The target is a pyridoxamine 5'-phosphate oxidase N-terminal domain-containing protein from the Terrabacteria group: MELDEKYREFLHQHHAAAMITIARDGTPKAVRVGVALVDGRLWSSGTVGRVRTKRLRRDPRCTLFVFDQGYSFLTIESTVTVLDGPDAAHQNLELFRVMQHRPAGRLNWYGEELDEDAFLARMADEQRLIYEFAPTNAYGSF

The starting design is a 63-residue minibinder: RRRAWSADSAVRLLDTRFDPSDGNAWVLTIEWPTPDGTTRVGVIYFRHDGENVDVDVVKRRRR

Folding the sequences together gives this model.
Amino acid sequence: MELDEKYREFLHQHHAAAMITIARDGTPKAVRVGVALVDGRLWSSGTVGRVRTKRLRRDPRCTLFVFDQGYSFLTIESTVTVLDGPDAAHQNLELFRVMQHRPAGRLNWYGEELDEDAFLARMADEQRLIYEFAPTNAYGSF
Amino acid sequence: RRRAWSADSAVRLLDTRFDPSDGNAWVLTIEWPTPDGTTRVGVIYFRHDGENVDVDVVKRRRR
């Protein structure tokens, strides 16, 4: 499914989301994440060891609730593909450049400013991967 | 046997509301089908300024 232009514009401006997944016992779990469109693909960052990564490999259902500082929101129903291949560190670099609006130069990582090589090493050290969301429905109020 | 993630098993947002009493929290009402053939309804409390999310689940009963 391709997202309408109004939804893409909202995703360009707002990156904070609740990421809602379903645990093995059927309980919904939610966590705050950053999301962005990277070359038209909707991405968020994860790690190999996180429980939500293991959950998504078993049950790929995910609903994102993207919100702003006010009352606006965009909900995206999706399924997730986990991108954990050799490009994962670089894919994380691309994602964080979009989310931080820094197409070049240093990136912030929890208050630390890292040059590109240091950022890539940090992504690899943390075993970072990408959640790629395939939208199946979208709706919002903004 | 159908998988739980088929198109007709989506996690759907039924309602949203903003709760200013708890640090600008969003209150999300969600609905999803479960493998036992029931549809569950749950409520997620999500605080904007934190990484923690509280989830209360309310099962919809069919009689």

The site lies mostly on the target's β-strands. It offers an aromatic patch (Phe65, Phe67, Tyr71, Phe73), an aliphatic patch (Ile20, Ile22, Pro28, Ala30) and the charged Arg61 and Glu77. The binder meets it with three strands and their adjoining loops. All structures and binding changes here are computed, with none measured. Each candidate is compared with its parent, the best design so far.

## A4P

Is the A4P candidate a poorer binder than the parent? No, it is predicted to be equivalent. The binder's Ala4 sits in a loop without lasting target contact, so there may be little to lose. The proline version cannot be placed reliably, however, and alanine stays.

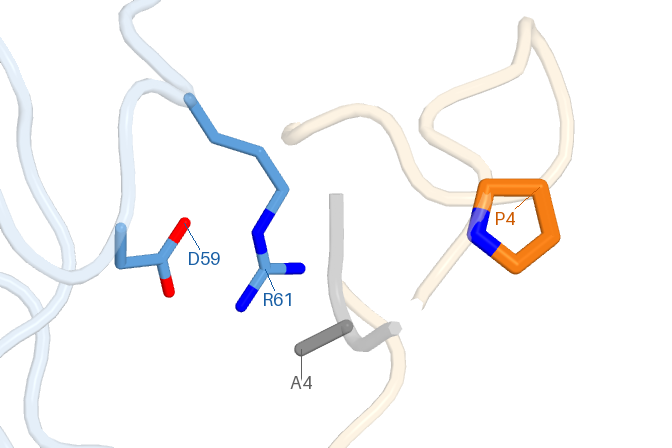
A4P is overlaid on the parent's pose near target Asp59 and Arg61, with the old side chain gray, the new one orange and target residues blue. These views use one predicted model apiece and draw its polar contacts as dashes; the discussion ignores those that don't recur across predictions.

## L28Q

True or false: L28Q weakens binding? True, predicted binding is weaker. Leu28, on the binder's second strand, rests against target Phe65, while the glutamine candidate has no dependable placement. Losing that packing may matter, but the contacts do not establish the cause.

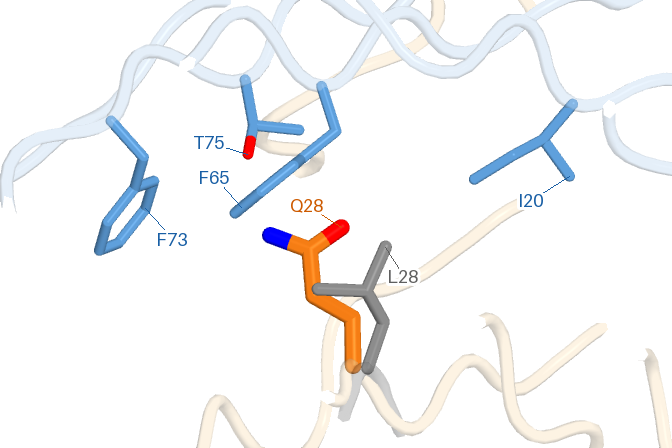
L28Q is overlaid on the parent's pose beside target Ile20, Phe65, Phe73 and Thr75.

## R12H

Following R12H, how does the binder compare with the parent? It is expected to bind comparably. Arg12, on the binder's first strand, only grazes target Glu77 and Tyr139. Histidine packs against that glutamate and hydrogen-bonds to it, while binder Val53 loses target Val31. Gain and loss may cancel, and arginine is retained.

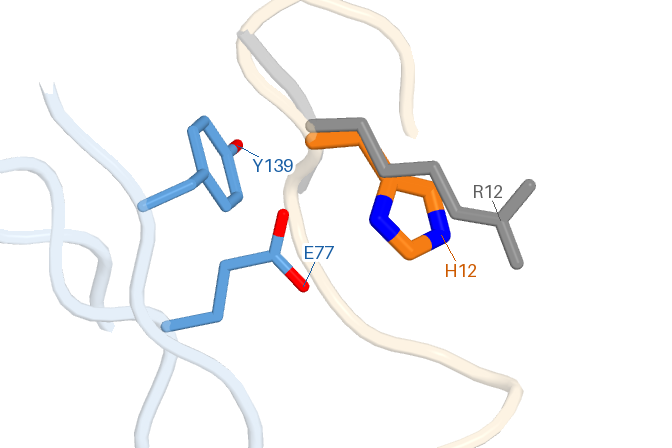
R12H is shown with target Glu77 and Tyr139.

## L13Y

Does L13Y give a poorer binder than the parent? Yes, a poorer one is predicted. On the binder's first strand, Leu13 nestles among target Phe65, Phe73, Thr75 and Tyr139, with a backbone hydrogen bond to the last. Tyrosine leaves the arrangement uncertain, perhaps because its large, hydroxyl-tipped ring fits this space badly.

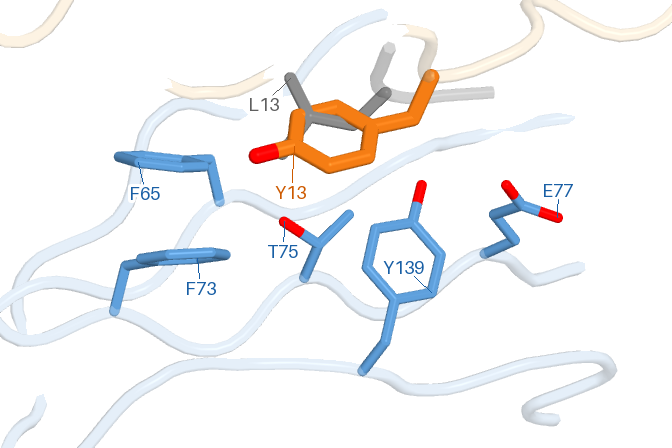
L13Y is shown among target Phe65, Phe73, Thr75, Glu77 and Tyr139.

## L13I

Is it true that L13I weakens binding? No, modelled binding strengthens, and this candidate becomes the parent. Isoleucine keeps the packing against target Phe65 and Thr75 and the backbone bond to Tyr139, but trades packing on Phe73 and Tyr139 for Thr63. Binder Val11 switches its packing from target Thr63 to Ile20, while binder Ile30 and Trp32 lose target Ile20 and Ile22, respectively. A β-branched hydrophobic residue suits a strand, which may explain the gain.

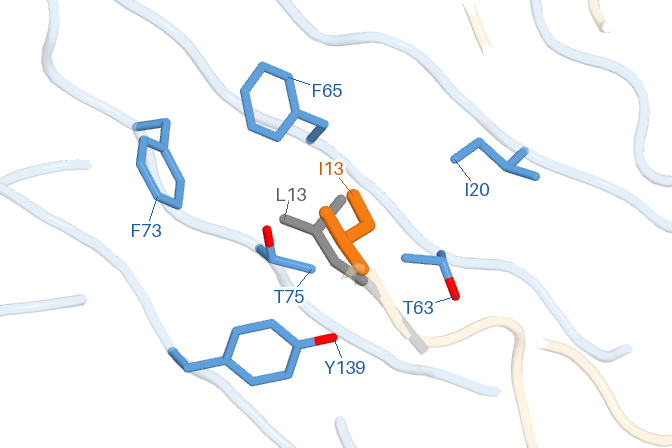
L13I is shown among target Ile20, Thr63, Phe65, Phe73, Thr75 and Tyr139.

## D8F

How does binding compare with the parent's after D8F? It is computed to be similar, so the parent stands. The binder's loop residue Asp8 just brushes target Arg61, and phenylalanine finds no consistent partner. A hydrophobic ring presumably needs a surface to cover before it can help.

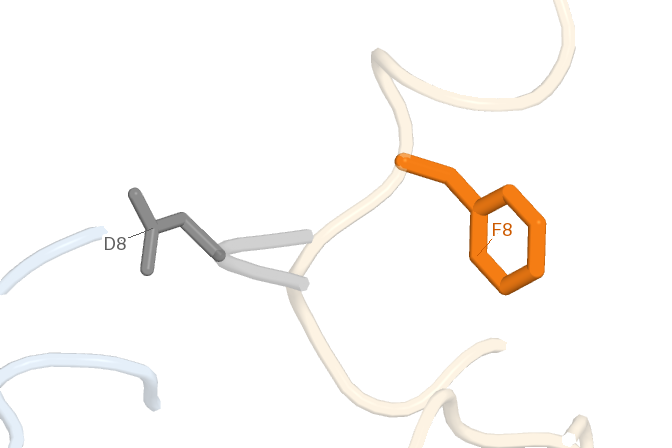
D8F is shown with the parent overlaid on the new pose and no target residue near enough to draw.

## A10L

Is the A10L candidate a poorer binder than the parent? Yes, it is expected to be poorer. Ala10, in a binder loop, lies against target Glu77, and with leucine no clear binding position emerges. The larger side chain may crowd a spot where the loop runs close to the target.

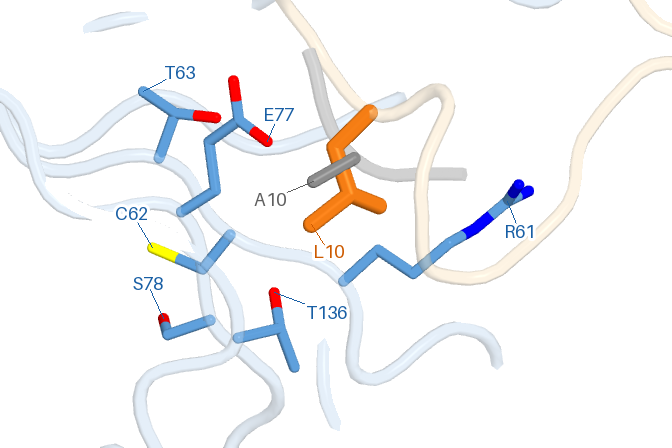
A10L is shown with target Arg61, Cys62, Thr63 and Glu77.

## W26V and V55R

True or false: W26V with V55R weakens binding? True, predicted binding is far weaker. Trp26, on the binder's second strand, spans target Phe65, Phe67, Tyr71 and Phe73, and the binder's loop residue Val55 touches target Ala30. The candidate cannot be positioned with confidence. Removing the broad ring and bringing charge to a nonpolar contact could each hurt, and their effects cannot be separated here.

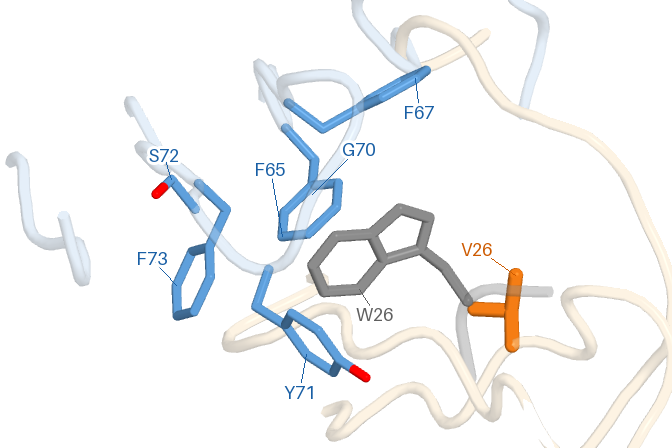
W26V is overlaid on the parent's pose beside target Phe65, Phe67, Tyr71 and Phe73.

## P33E

Following P33E, how does the binder measure up to the parent? Its modelled binding is comparable, and proline stays. Pro33, on the binder's second strand, hardly reaches target Arg61, and glutamate makes no lasting contact despite its complementary charge. Binder Ser9 gains a hydrogen bond to target Glu77, and binder Ala10 leaves that glutamate for target Ile22 and Arg61, with no evident net benefit.

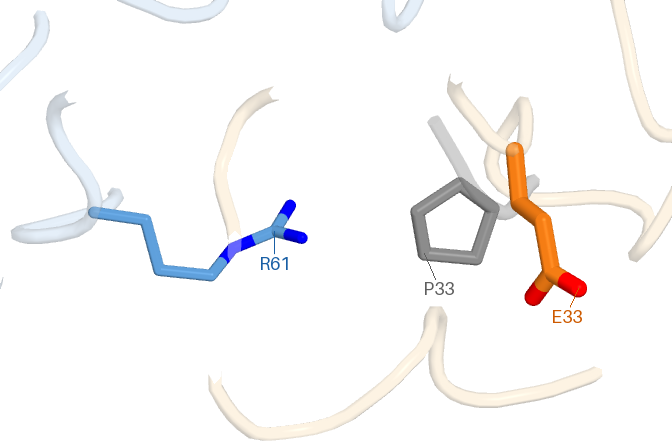
P33E is shown with target Arg61.

## F46R

Does F46R give a poorer binder than the parent? Yes, a much poorer one is predicted. Phe46, on the binder's third strand, packs against target Ala18, Phe65 and Phe67. With arginine the complex is poorly defined, plausibly because a flexible, charged side chain is costly to bury against this nonpolar surface.

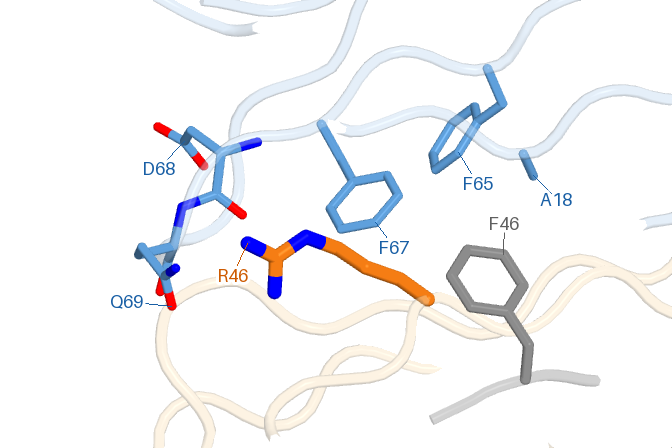
F46R is overlaid on the parent's pose near target Ala18, Phe65 and Phe67.

## W26F and L28I

Is it true that W26F with L28I weakens binding? Yes, computed binding falls sharply. In the parent's second strand, Trp26 covers the target's aromatic patch and Leu28 adds contact with target Phe65. Both replacements remain hydrophobic, yet no trustworthy pose results. Size and shape therefore seem to matter, though neither mutation can be blamed alone.

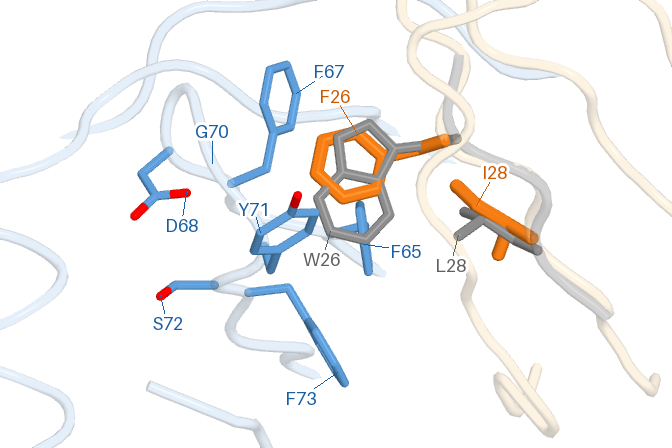
W26F and L28I are shown with target Phe65, Phe67, Tyr71 and Phe73.

## I13S

After I13S, how does the binder compare with the parent? It is predicted to bind far worse. Binder Ile13 packs against target Thr63, Phe65 and Thr75, whereas the serine candidate has no reliable placement. Serine is probably too small and polar, and tyrosine too bulky, for a space suited to a medium aliphatic side chain.

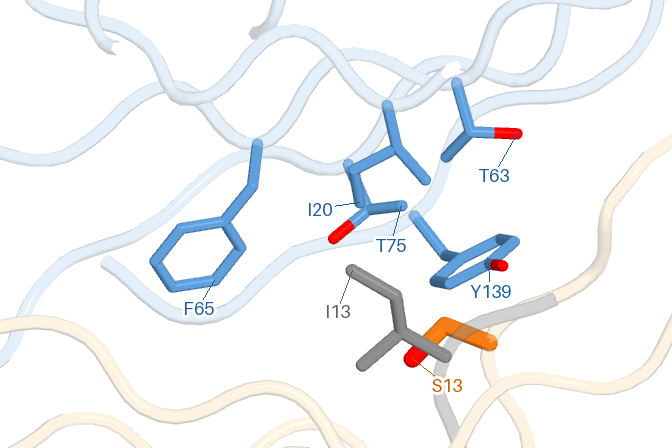
I13S is shown among target Ile20, Thr63, Phe65, Thr75 and Tyr139.

## V11Y

Is the V11Y candidate a poorer binder than the parent? Yes, by a wide predicted margin. The binder's loop residue Val11 tucks against target Ile20 and Pro28 and makes a backbone hydrogen bond to target Thr63. Tyrosine leaves the pose in doubt; its ring may push the loop away, disturbing both packing and bond.

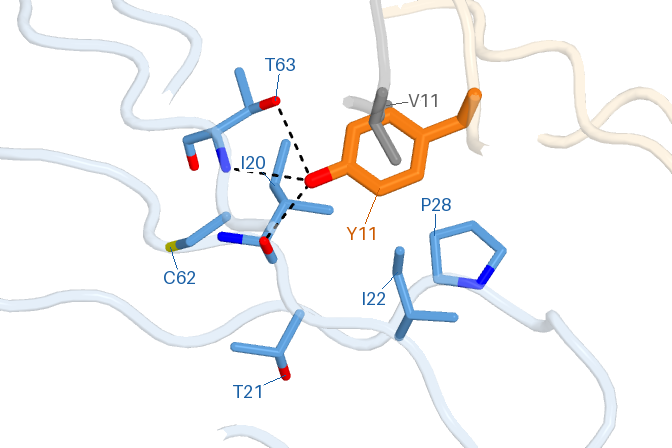
V11Y is shown with target Ile20, Ile22, Pro28 and Thr63.

## L28N

True or false: L28N weakens binding? False, predicted binding scarcely moves, and leucine stays. Asparagine still touches target Phe65, but the binder shifts. Its Ala10 gains target Arg61 and Cys62 and its Trp32 gains target Ile22, while its Ile44 and His48 lose target Ala30 and Phe67, respectively. Polarity alone thus cannot explain the L28Q result, and why the two amides differ is unclear.

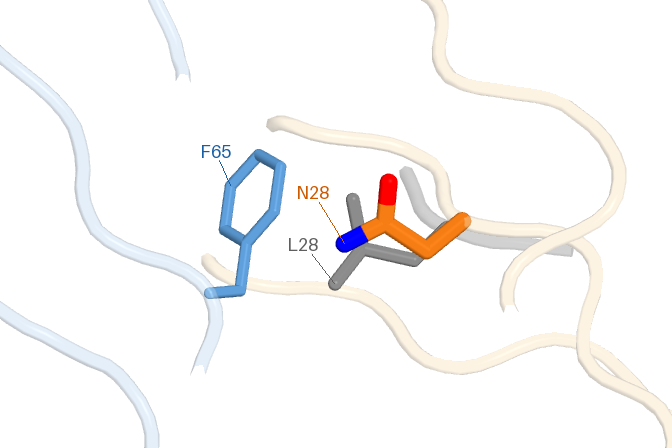
L28N is shown with target Phe65.

## H48Y

Following H48Y, how does the binder fare against the parent? It is expected to bind about as well. His48, in a binder loop, packs against target Phe67 and hydrogen-bonds to target Gln69. Tyrosine keeps both, adding packing on target Asp68 and Gln69 and a backbone hydrogen bond to target Arg32. Extra contacts need not mean a better design, and the parent is unchanged.

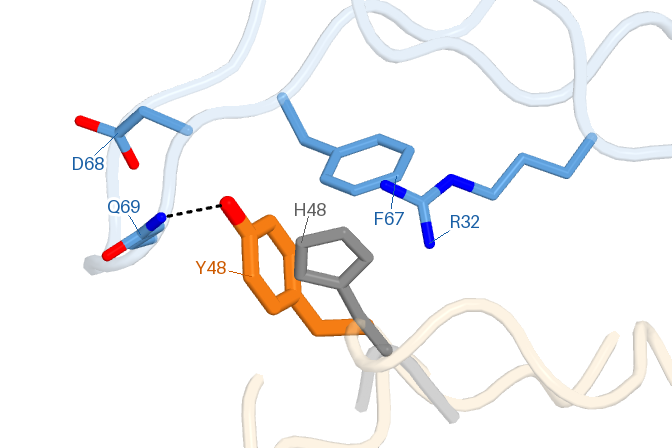
H48Y is shown with target Arg32, Phe67, Asp68 and Gln69.

## H48I

Does H48I give a poorer binder than the parent? No, a better one is predicted, and it is carried forward. Isoleucine keeps target Phe67, gives up the hydrogen bond to Gln69 and gains a backbone bond to Arg32. Binder Trp32 regains target Ile22, while binder Val11 loses target Ile20. Tyrosine makes the same backbone bond without benefit, so aliphatic packing on target Phe67 seems the likelier explanation.

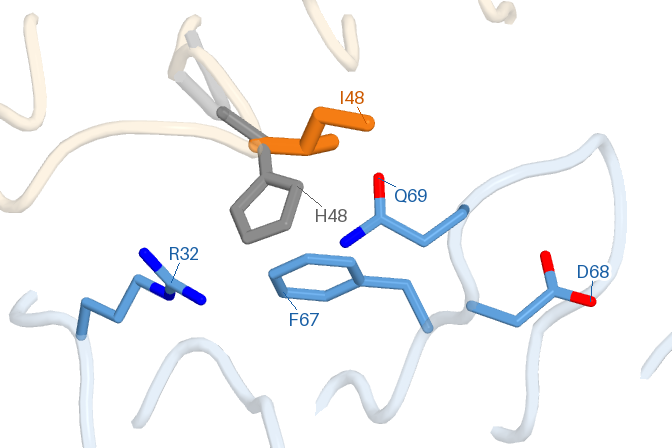
H48I is shown with target Arg32, Phe67, Asp68 and Gln69.

## I48L

Is it true that I48L weakens binding? No, computed binding grows stronger, making this candidate the parent. Leucine still rests on target Phe67, although the backbone bonds from binder positions 48 and 50 to target Arg32 disappear. Binder Phe46 exchanges target Phe65 for Arg32, and binder Val11 recovers target Ile20. Those bonds appear dispensable, and leucine's shape may suit this loop better.

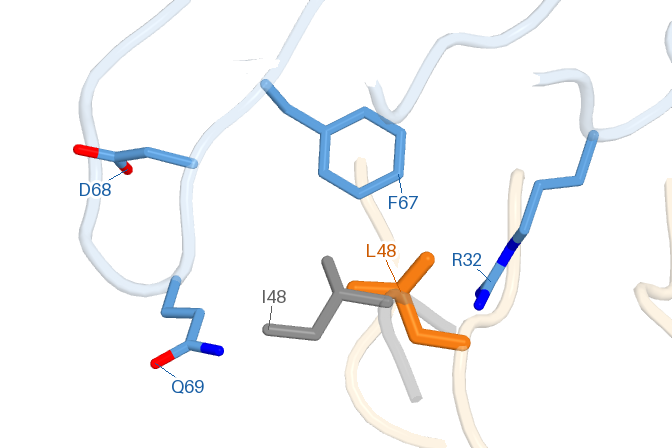
I48L is shown with target Arg32, Phe67, Asp68 and Gln69.

## S9Y and V53E

With S9Y and V53E together, how does the binder compare with the parent? It is predicted to bind better, and both loop mutations are kept. Binder Tyr9 retains serine's backbone bond to target Arg61 and adds packing on Glu77. Binder position 53 stays marginal, skimming target Arg32 as valine and target Ala30 and Val31 as glutamate.

The pose also moves. Binder Ala10 leaves target Glu77 for Ile22, Arg61 and Cys62, while binder Val11 and Ile13 lose target Ile22 and Thr63, respectively. The new packing or the shift may help, but neither mutation is tested alone.

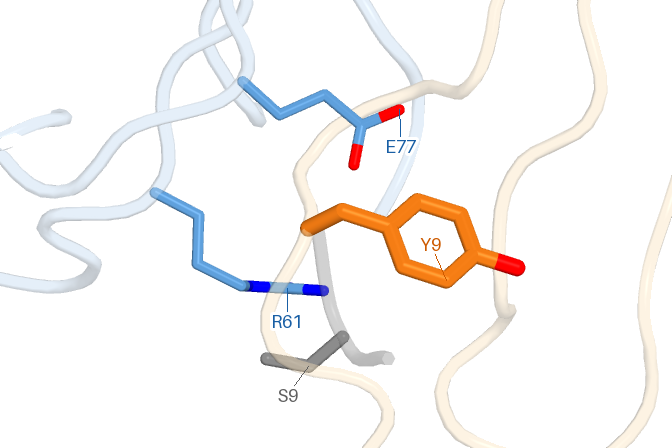
S9Y is shown with target Arg61 and Glu77.

## F18L

Is the F18L candidate a poorer binder than the parent? Yes, modelled binding is poorer, so phenylalanine stays. Both side chains reach target Tyr71 from the binder's first strand. Binder Leu48 gains a backbone bond to target Arg32, but binder Ile44 and Asn52 lose their packing on target Ile20 and Arg32, respectively. Those losses, or the missing ring-to-ring contact, may account for the decline.

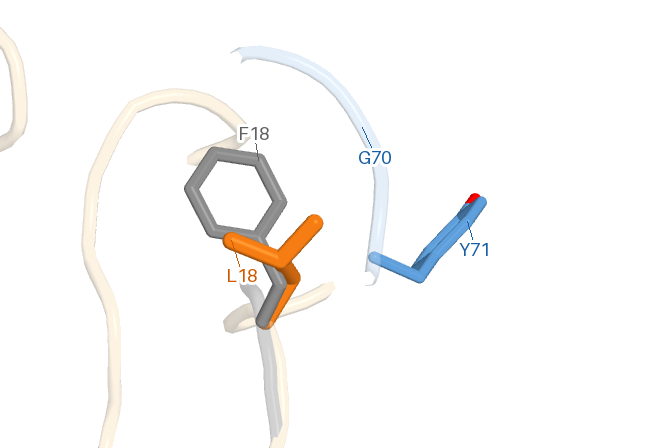
F18L is shown with target Gly70 and Tyr71.

## What the predictions favor

The best design carries S9Y, L13I, H48L and V53E, and is predicted to bind far better than the start: RRRAWSADYAVRILDTRFDPSDGNAWVLTIEWPTPDGTTRVGVIYFRLDGENEDVDVVKRRRR

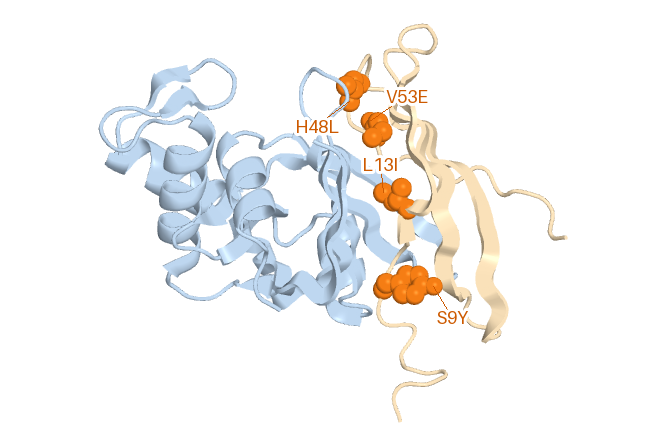
The whole final complex shows the target in pale blue, the binder in pale orange and the side chains that differ from the start as orange spheres.

This confidently modelled interface has a hydrophobic center. Binder Ile13, Phe18, Trp26, Phe46 and Leu48 cover the target's aromatic patch, while binder Val11, Ile30, Trp32 and Ile44 meet the aliphatic one. Backbone hydrogen bonds reach target Ala30, Arg61, Thr63 and Tyr139. Binder Arg12, Asp54 and Asp56 form salt bridges with target Glu77, Arg55 and Lys29, respectively, though their contribution is not established.

On the binder, the predictions favor compact residues at 10 and 11, isoleucine at 13, phenylalanine at 18 and 46, and an aliphatic residue at 48, with leucine the best of those tried. They also support keeping Trp26 and adopting Tyr9 with Glu53, on evidence from paired mutations only.

They disfavor bulky replacements at binder positions 10, 11 and 13, a small polar residue at 13, and arginine at 46. Position 28 calls for care, since it tolerates asparagine but not glutamine. Single mutations at the loosely engaged positions 4, 8, 12 and 33 make little predicted difference, so the clearest modelled gains come from refining the shape of side chains that already meet the target's nonpolar surface.